The target is a Gfo/Idh/MocA family oxidoreductase from Thomasclavelia.

Target sequence: MFRYGILSTASIIDRFIAGIRESQDSYVQAIASRNLETAKKAAKRLNIENYYCSYGELLCANNIDIVYIPTINSQHYENCKKALKHHKHVIVEKTFALTVLEAKELFTLAKKIIVF

Starting antibody Fv, numbered sequentially along each chain: VH: DVQLQESGPSLVKPSQTLSLTCSVTGDSETFDLVSWIRKFPGNRLEYMGYVHYEGPTYYNPSLKSRISITRDTSKNQYYLDLNSVTTEDTATYYCANNNLNYWGQGTLVTVSA VL: DIVLTQSPATLSVTPGNSVSLSCRASQSIYKFLHWYQQKSHESPRLLIKAASTLVSGIPSRFSGSGSGTDFTLSINSVETEDFGMYFCQQDKGRLYTFGGGTKLEIK

Modelled complex:
């Protein structure tokens, strides 16, 4: 059973979540936003039981195996690194805005990064 | 490895605030938050809540009106405040890490007039 | 709240025999179930995580099984050091809850 954490409330996540739910071996464990009301609304709308008002809380949760990050920017580089340090798999959307050093550090830490 | 140690008074009067400190030592890049758990007489365990080192908290809804969990990152210390205590708050109080695999030794707090 | 019911409350066993401890959840918690041992005057010690994964450093005579609502901790050939309290704990939700415990004592 793969347990997913969603690191965004952007509408692009809806299609990804629908794909997870078509699988019998996957479960959407939690969603996070930096704003509590936004996270709560997204969780209710998407029928996700658990929500966090910070990314850090989701990233250290022991009941999450895979983190979905729909958009990579400089702030999400740190979130991706934290997820890898907690031995989680990371799924990111295709757009990378990383320096060469940041990319090398992530690949050194990575078990696997999957880019859509 | 991480080590946690609880400290604070062993006796608190009813209606007062119970205040405890968790001191964290050791080095772990994955140590992100401190949880508080208490064990009542009769061996019932209750999860009280946590604070993440960046500030966000979570509290057991049954305690939400009385509980505050804070931290001082410069001292690597985490604090539990439980307001308006009664004798029903007598318990052994533990702090633990995010996955509850590192626990302090626990401190017995008795609430008595 | 997700209620965890442990049974039996007390289990008496002669060292060398095998035992099984039960934990039942009030709703499906998939495999989000963990087992702890607590001996007198000690803090809880994690034994099994995610229903069946033995924690590093825990003797192989301990094993866990189950998913959904019914979970079992098994101790093969109980040793004298194994006597004490055993608790199950769930983290499916943000509010963690614990079972009431099973006391394992010498027969």
């Amino acid at each position: 059973m793969f347990r997913y954490g969603i690191l965004s409330t952007a509408s692009i996540i809806d299609r990804f979540i629908a794909g997870i739910r078509e699988s019998q071996d996957s479960y959407v464990q939690a969603i996070a936003s930096r704003n509590l009301e936004t996270a709560k609304k997204a969780a209710k709308r998407l029928n996700i039981e658990n929500y966090y008002c910070s990314y850090g809380e989701l990233l250290c949760a022991n009941n999450i195996d895979i983190v979905y990050i729909p958009t990579i920017n400089s702030q999400h580089y740190e979130n991706c690194k934290k997820a890898l340090k907690h031995h989680k798999h990371v799924i990111v959307e295709k757009t990378f805005a990383l320096t060469v050093l940041e990319a090398k550090e992530l690949f050194t830490l990575a078990k696997k990064i999957i880019v859509f | 490895d991480v080590q946690l140690q609880e400290s604070g008074p062993s006796l608190v009067k009813p209606s007062q605030t119970l205040s405890l400190t968790c001191s964290v030592t050791g080095d772990s890049e994955t140590f992100d938050l401190v949880s508080w758990i208490r064990k009542f007489p009769g061996n019932r365990l209750e999860y009280m809540g946590y604070v993440h080192y960046e500030g966000p908290t979570y509290y057991n809804p049954s305690l939400k009106s009385r509980i505050s969990i804070t931290r001082d990152t410069s001292k690597n210390q985490y604090y539990l405040d439980l307001n308006s205590v009664t004798t029903e708050d007598t318990a052994t109080y533990y702090c633990a890490n995010n996955n509850l695999n590192y626990w302090g030794q626990g401190t017995l707090v008795t609430v008595s007039a | 709240d997700i209620v965890l019911t442990q049974s039996p409350a007390t289990l008496s066993v002669t060292p060398g025999n095998s035992v099984s401890l039960s934990c039942r959840a009030s709703q499906s918690i998939y495999k989000f179930l963990h087992w702890y041992q607590q001996k007198s005057h000690e803090s809880p010690r994690l034994l099994i995580k995610a229903a069946s994964t033995l924690v590093s450093g825990i003797p192989s005579r301990f094993s866990g099984s189950g998913s959904g609502t019914d979970f079992t901790l098994s101790i093969n050939s109980v040793e004298t050091e194994d006597f004490g309290m055993y608790f199950c704990q769930q983290d499916k939700g943000r509010l963690y809850t614990f079972g009431g415990g099973t006391k394992l004592e010498i027969k």

All structures and binding effects described here are computed predictions, not measurements.

## Design 1

Q: Heavy-chain Y50 hydrogen-bonds to target E57, and light-chain Y30 rests on target Y27. Does heavy-chain Y50L/light-chain Y30F give better predicted affinity than the starting antibody, our first incumbent?

A: No, far poorer predicted affinity. No reliable binding arrangement emerges. Both swaps remove a hydroxyl, and leucine cannot hydrogen-bond to E57, but their effects cannot be separated.

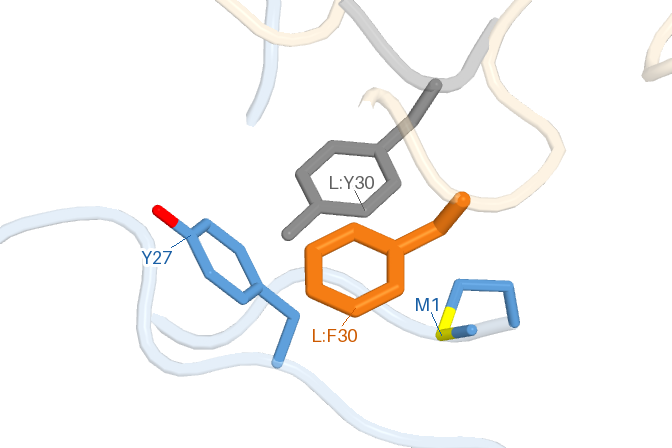
Light-chain Y30F near target M1 and Y27, with the old side chain gray, the new one orange and target residues blue. Each close-up shows one of several predicted models, with close polar atoms joined by dashes; the text counts only contacts that most of the models share.

## Design 2

Q: Light-chain F32 lies against target R3, while light-chain G93 grazes target N50. If only predicted gains are worth keeping, does light-chain F32L/G93Q qualify?

A: It qualifies; predicted binding goes up, and this becomes the incumbent. L32 touches target R3 and N63, and Q93 lies against target E49 and hydrogen-bonds to it. That new contact may outweigh the lost salt bridge between light-chain R94 and target E57, though neither swap is isolated.

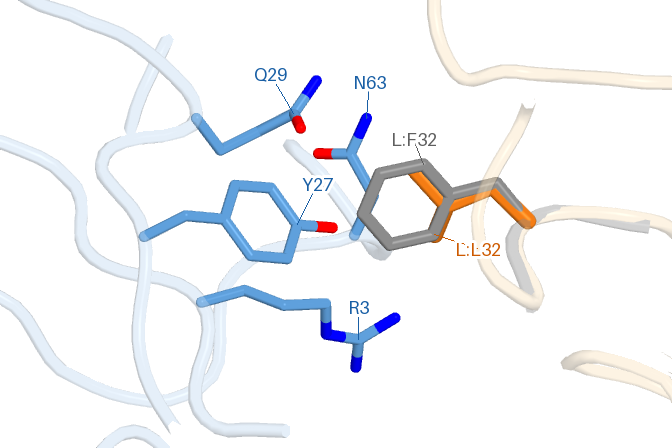
Light-chain F32L with target R3, Y27, Q29 and N63.

## Design 3

Q: Heavy-chain E29 forms a salt bridge with target K85, heavy-chain P56 touches target E57, and light-chain R94 contacts target N50, Y51 and Y52. Is heavy-chain E29D/P56R with light-chain R94N predicted to bind more tightly or more loosely?

A: Much more loosely, in the model, and no dependable pose is found. Shortening two charged side chains and replacing a rigid proline could each contribute.

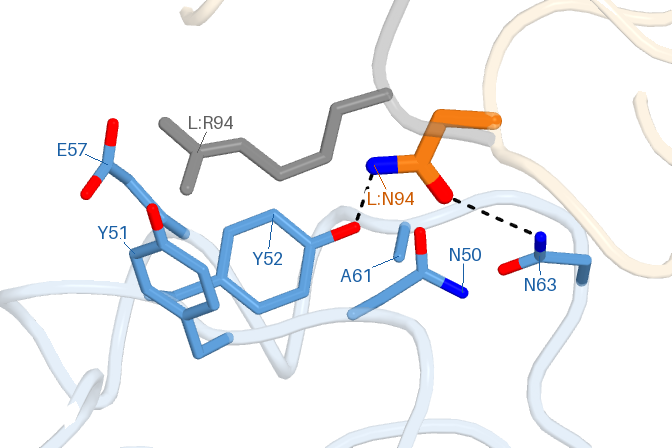
Light-chain R94N with target N50, Y51, Y52 and E57.

## Design 4

Q: Heavy-chain F31 has no lasting target contact, heavy-chain D32 touches target C60 and hydrogen-bonds to target H86, and light-chain L32 touches target R3 and N63. What is the expected effect of heavy-chain F31N/D32Y with light-chain L32F?

A: It is expected to enhance binding, and becomes the incumbent. N31 also makes no lasting contact, Y32 lies against C60 and H86, and the restored F32 covers target M1, R3 and Y27. Light-chain Y30 reaches M1, and light-chain D91 gains a salt bridge and backbone hydrogen bond to R3. Broader aromatic contact plausibly helps, but the swaps share the credit.

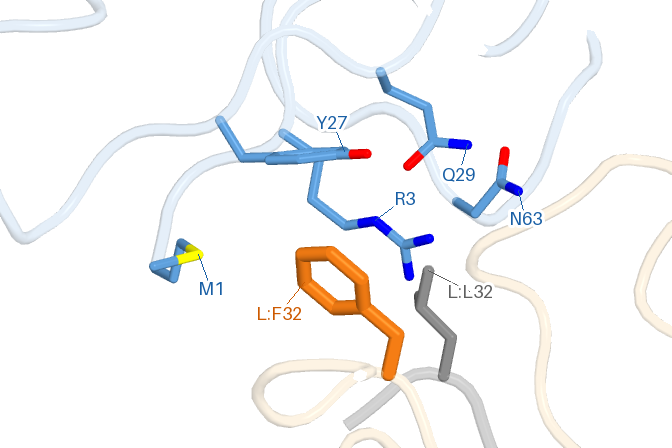
Light-chain L32F with target M1, R3 and Y27.

## Design 5

Q: Light-chain Y30 touches target M1 and Y27, and light-chain Q93 hydrogen-bonds to target E49. If the binder carried light-chain Y30F/Q93S, would predicted binding get stronger?

A: No, it would be expected to weaken sharply. F30 keeps both neighbors, but S93 only skims E49. Heavy-chain N98 gains a backbone hydrogen bond to target N62, while light-chain D91 loses its own to target R3. Serine may be too short to hold E49.

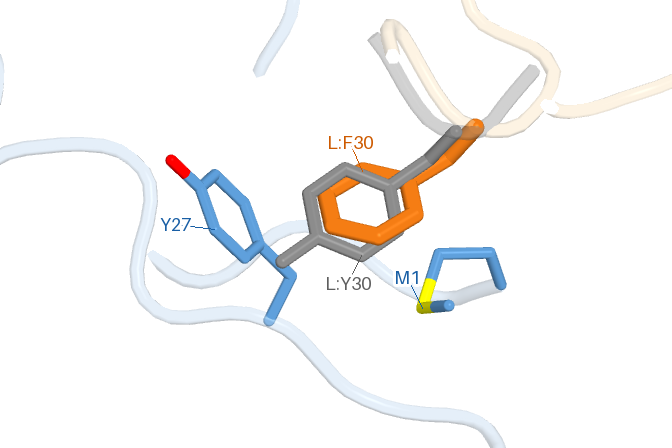
Light-chain Y30F with target M1 and Y27.

## Design 6

Q: Light-chain Q93 lies along target E49, hydrogen-bonding to it. True or false: light-chain Q93S alone strengthens predicted binding.

A: False; predicted binding gets much weaker. S93 scarcely reaches E49, light-chain F32 leaves target M1, and light-chain D91 loses its bonds to target R3. Glutamine's reach appears to steady this whole patch.

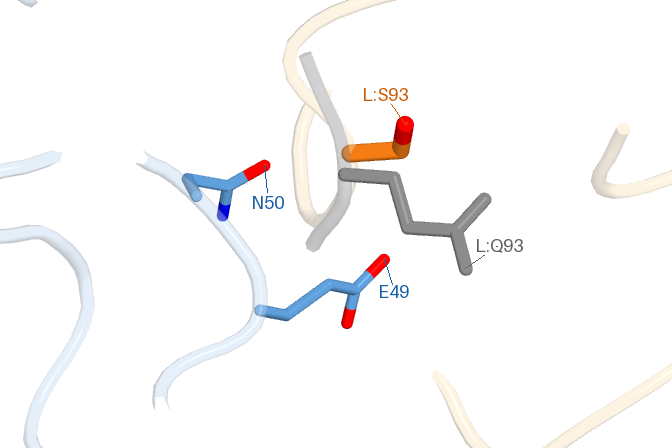
Light-chain Q93S with target E49 and N50.

## Design 7

Q: Heavy-chain P56 sits against target E57. Does heavy-chain P56S give better predicted affinity than the incumbent?

A: No, far poorer predicted affinity. The binder shifts: S56 touches target C60 and hydrogen-bonds to target H86, while heavy-chain Y50 loses E57 and heavy-chain L33 moves from C60 to target N62. Proline's rigidity probably helps hold this loop in position.

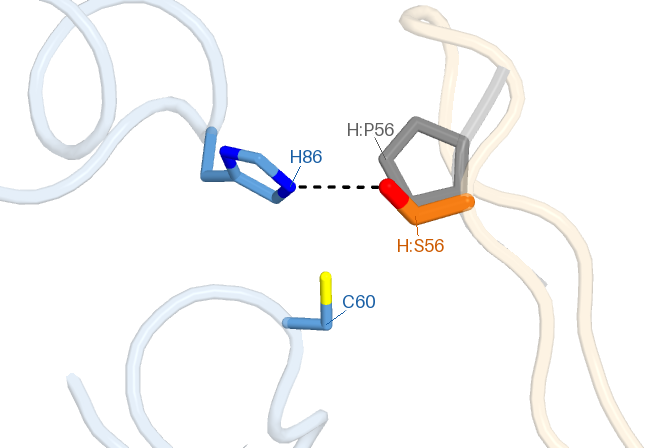
Heavy-chain P56S with target C60 and H86, the old binder overlaid on the new pose.

## Design 8

Q: Heavy-chain L33 touches target C60, and light-chain Q93 hydrogen-bonds to target E49. With room only for predicted improvements, does heavy-chain L33W/light-chain Q93R qualify?

A: It doesn't; predicted binding falls steeply. W33 hydrogen-bonds to the C60 backbone and spreads over target A61 and N62, and R93 forms a salt bridge with E49. However, the binder moves, breaking heavy-chain Y50's bond to target E57 and heavy-chain H52's to target G56. Either larger side chain might force that move.

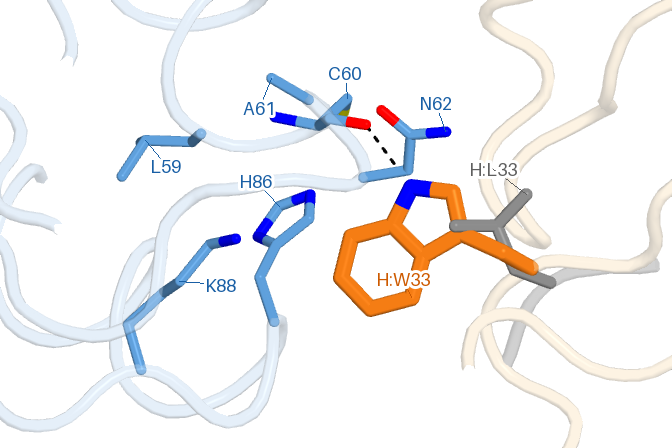
Heavy-chain L33W with target C60, A61 and N62, the old binder overlaid on the new pose.

## Design 9

Q: Light-chain D91 forms a salt bridge with target R3, and light-chain K92 forms one with target E49. Does the model bind light-chain D91Q/K92I more tightly or more loosely than the incumbent?

A: Far more loosely, by prediction. Both positions still make backbone hydrogen bonds, and I92 touches target Y27, but the salt bridges vanish and the binder shifts, pulling heavy-chain Y50 off target E57. The paired charges probably help align the interface.

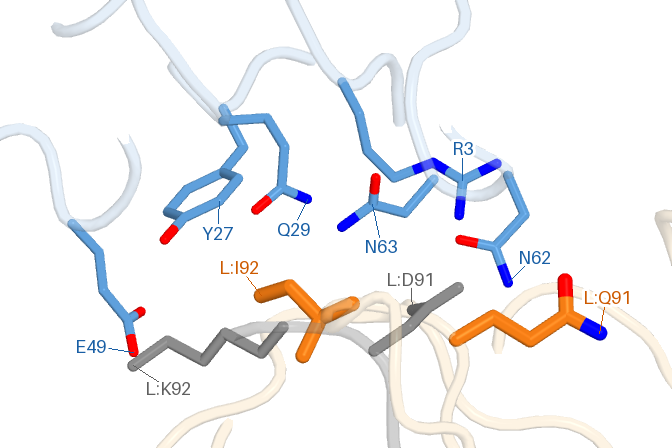
Light-chain D91Q/K92I with target R3, Y27, Q29 and E49.

## Design 10

Q: Light-chain Y30 rests on target M1 and Y27. What is the expected effect of light-chain Y30F alone?

A: It is expected to diminish binding. F30 keeps Y27, but it and light-chain F32 lose M1, and light-chain D91 loses its bonds to target R3. The hydroxyl seems to matter, although no hydrogen bond to the target explains why.

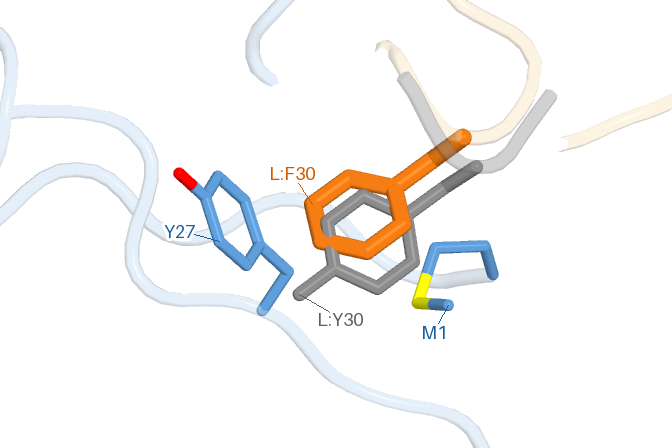
Light-chain Y30F with target M1 and Y27.

## Design 11

Q: Heavy-chain H52 touches target G56 and E57 and hydrogen-bonds to the G56 backbone, while light-chain Y30 touches target M1 and Y27. Would heavy-chain H52L/light-chain Y30L make predicted binding stronger?

A: No, predicted binding would weaken greatly. L52 touches E57 and target C60 but leaves G56, and L30 keeps only Y27. Leucine offers neither a polar group nor a flat ring, which may hurt at either position.

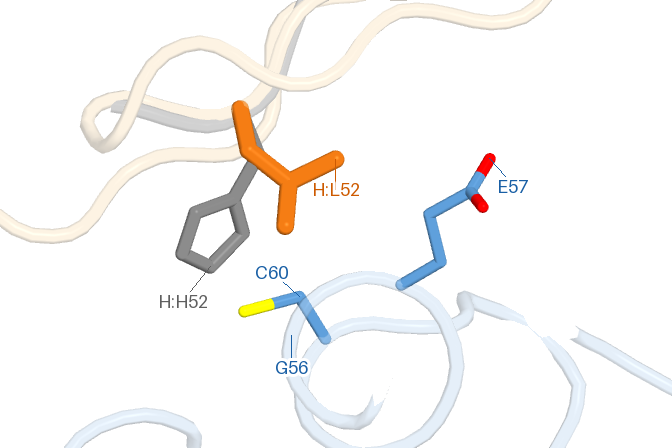
Heavy-chain H52L with target G56, E57 and C60, the old binder overlaid on the new pose.

## Design 12

Q: Heavy-chain E29 now only brushes target H86, while light-chain D91 forms a salt bridge with target R3 and contacts target N63. True or false: heavy-chain E29Y/light-chain D91I strengthens predicted binding.

A: False; predicted binding gets weaker. Y29 reaches target K112 and I113, but I91 keeps only a backbone hydrogen bond to R3. The binder shifts as in design 9, which also removed this aspartate, hinting that its charge matters.

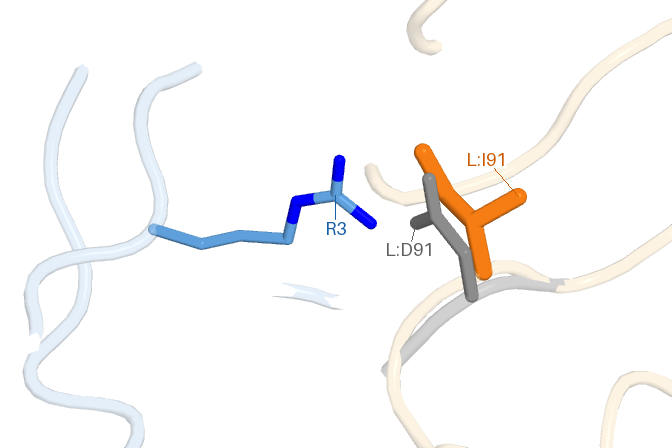
Light-chain D91I with target R3, the old binder overlaid on the new pose.

## Design 13

Q: Light-chain Y30 touches target M1 and Y27, light-chain V55 has no persistent contact, and light-chain Q93 hydrogen-bonds to target E49. Does light-chain Y30F/V55E/Q93S give better predicted affinity?

A: No, much poorer predicted affinity. F30 retains its neighbors, E55 finds no steady partner, and S93 loses E49. The binder shifts, separating heavy-chain Y50 from target E57. Q93S alone was already very costly, so V55E need not be responsible.

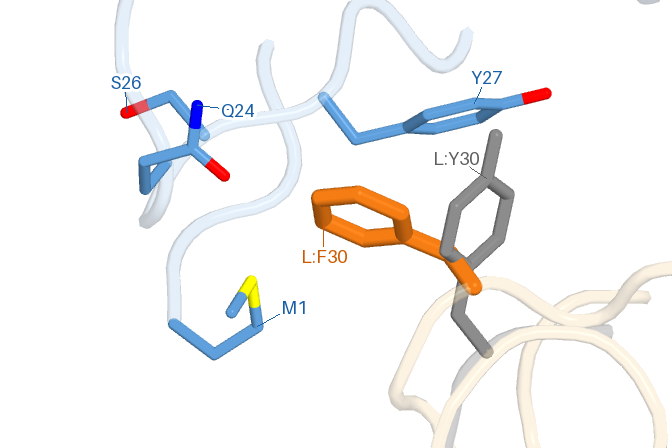
Light-chain Y30F with target M1, Q24, S26 and Y27.

## Design 14

Q: Heavy-chain Y50 hydrogen-bonds to target E57, and light-chain K92 forms a salt bridge with target E49. If a design must raise predicted binding, does heavy-chain Y50I/light-chain K92R qualify?

A: It doesn't; predicted binding drops sharply, and the model finds no trustworthy pose. Arginine preserves the charge, so suspicion falls on losing the tyrosine, as in design 1, though neither design isolates it.

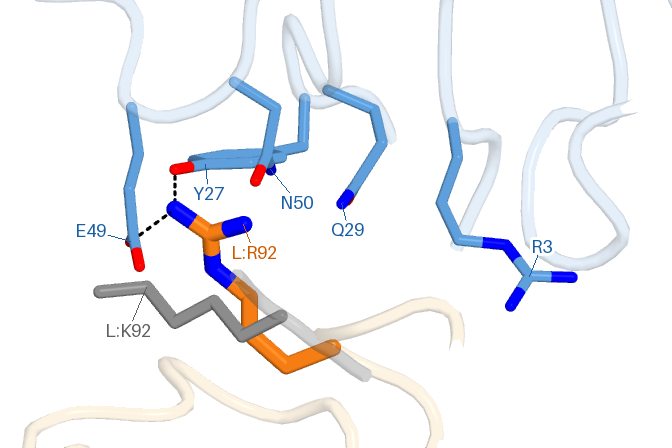
Light-chain K92R with target Q29, E49 and N50.

## Design 15

Q: Heavy-chain Y32 lies against target C60 and H86. Is heavy-chain Y32N predicted to bind more tightly or more loosely?

A: Much more loosely, in the model. N32 hardly meets H86, heavy-chain L33 leaves C60, and heavy-chain E54 loses its salt bridge with target K82. The ring probably supports this patch, but size cannot be everything, since the original aspartate reached both C60 and H86.

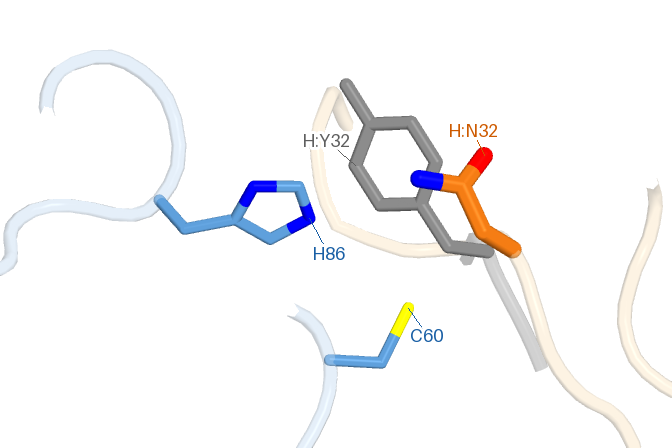
Heavy-chain Y32N with target C60 and H86.

## Design 16

Q: Heavy-chain L100, in CDR-H3, makes no steady target contact. What is the expected effect of heavy-chain L100F?

A: It is expected to enhance binding, and becomes the incumbent. F100 makes no steady contact either, so the interface does not explain the gain. The ring might brace the loop from within.

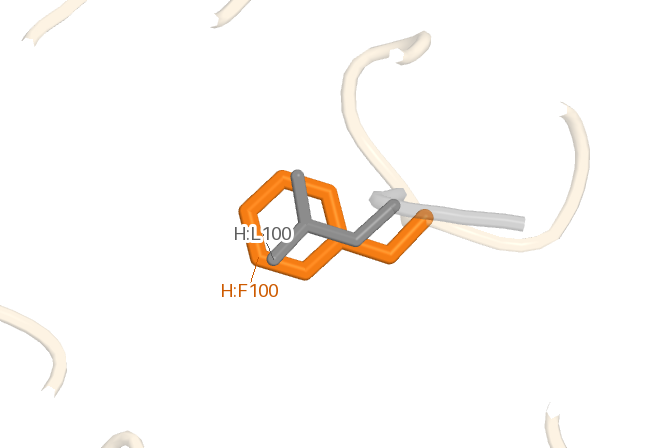
Heavy-chain L100F, with no target residue near enough to draw.

## Design 17

Q: Light-chain F32 covers target M1, R3 and Y27. If the binder carried light-chain F32M, would predicted binding get stronger?

A: No, it would be expected to weaken. M32 touches target R3, Q29 and N63 but leaves M1 and Y27, and light-chain D91 loses its bonds to R3. Like leucine earlier, methionine seems unable to span the surface that the ring covers.

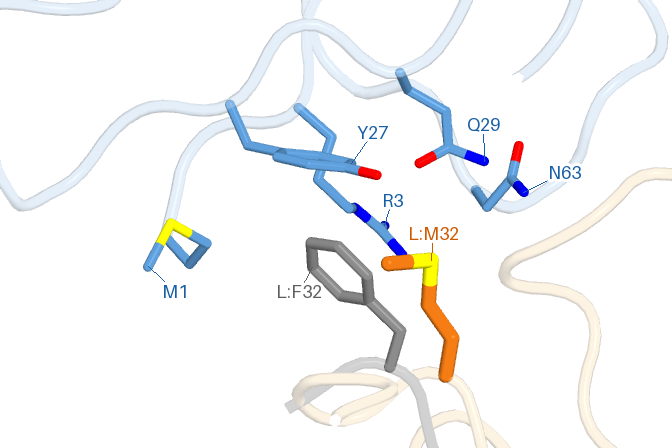
Light-chain F32M with target M1, R3, Y27, Q29 and N63.

## What this target wants

Design 16 is the best overall, predicted to bind far better than the start through a confidently modelled interface. It carries heavy-chain F31N/D32Y/L100F and light-chain G93Q.

Final sequence: VH: DVQLQESGPSLVKPSQTLSLTCSVTGDSETNYLVSWIRKFPGNRLEYMGYVHYEGPTYYNPSLKSRISITRDTSKNQYYLDLNSVTTEDTATYYCANNNFNYWGQGTLVTVSA VL: DIVLTQSPATLSVTPGNSVSLSCRASQSIYKFLHWYQQKSHESPRLLIKAASTLVSGIPSRFSGSGSGTDFTLSINSVETEDFGMYFCQQDKQRLYTFGGGTKLEIK

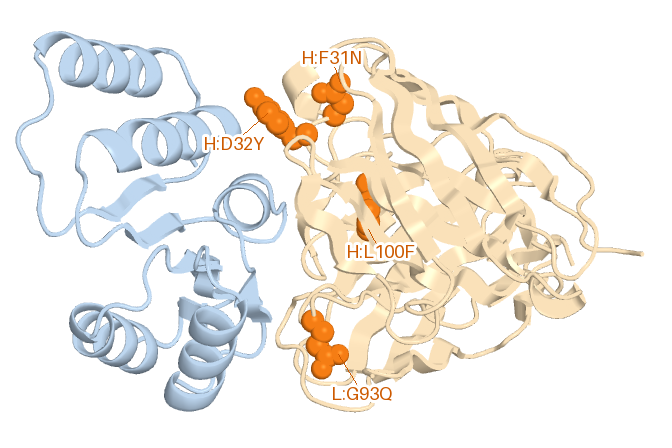
The final complex, with the target pale blue, the binder pale orange and side chains that differ from the start as orange spheres.

On the light chain, the predictions favor aromatic Y30 and F32 over target M1, R3 and Y27, and a long, polar Q93 reaching target E49. They also favor keeping acidic D91 opposite R3, basic K92 opposite E49, and R94 along target N50 to Y52, although these were changed only in combinations.

On the heavy chain, they favor Y32 against target H86, rigid P56 beside target E57, and F100 away from direct contact. The favored pose also has Y50 hydrogen-bonded to E57, H52 to the target G56 backbone, L33 on target C60, and E54 paired with target K82.

The predictions argue against shortening these side chains, stripping their rings, hydroxyls or charges, or adding contacts at the price of a shifted pose. Every design that pulls heavy-chain Y50 away from target E57 is predicted to bind more weakly, whatever it gains elsewhere.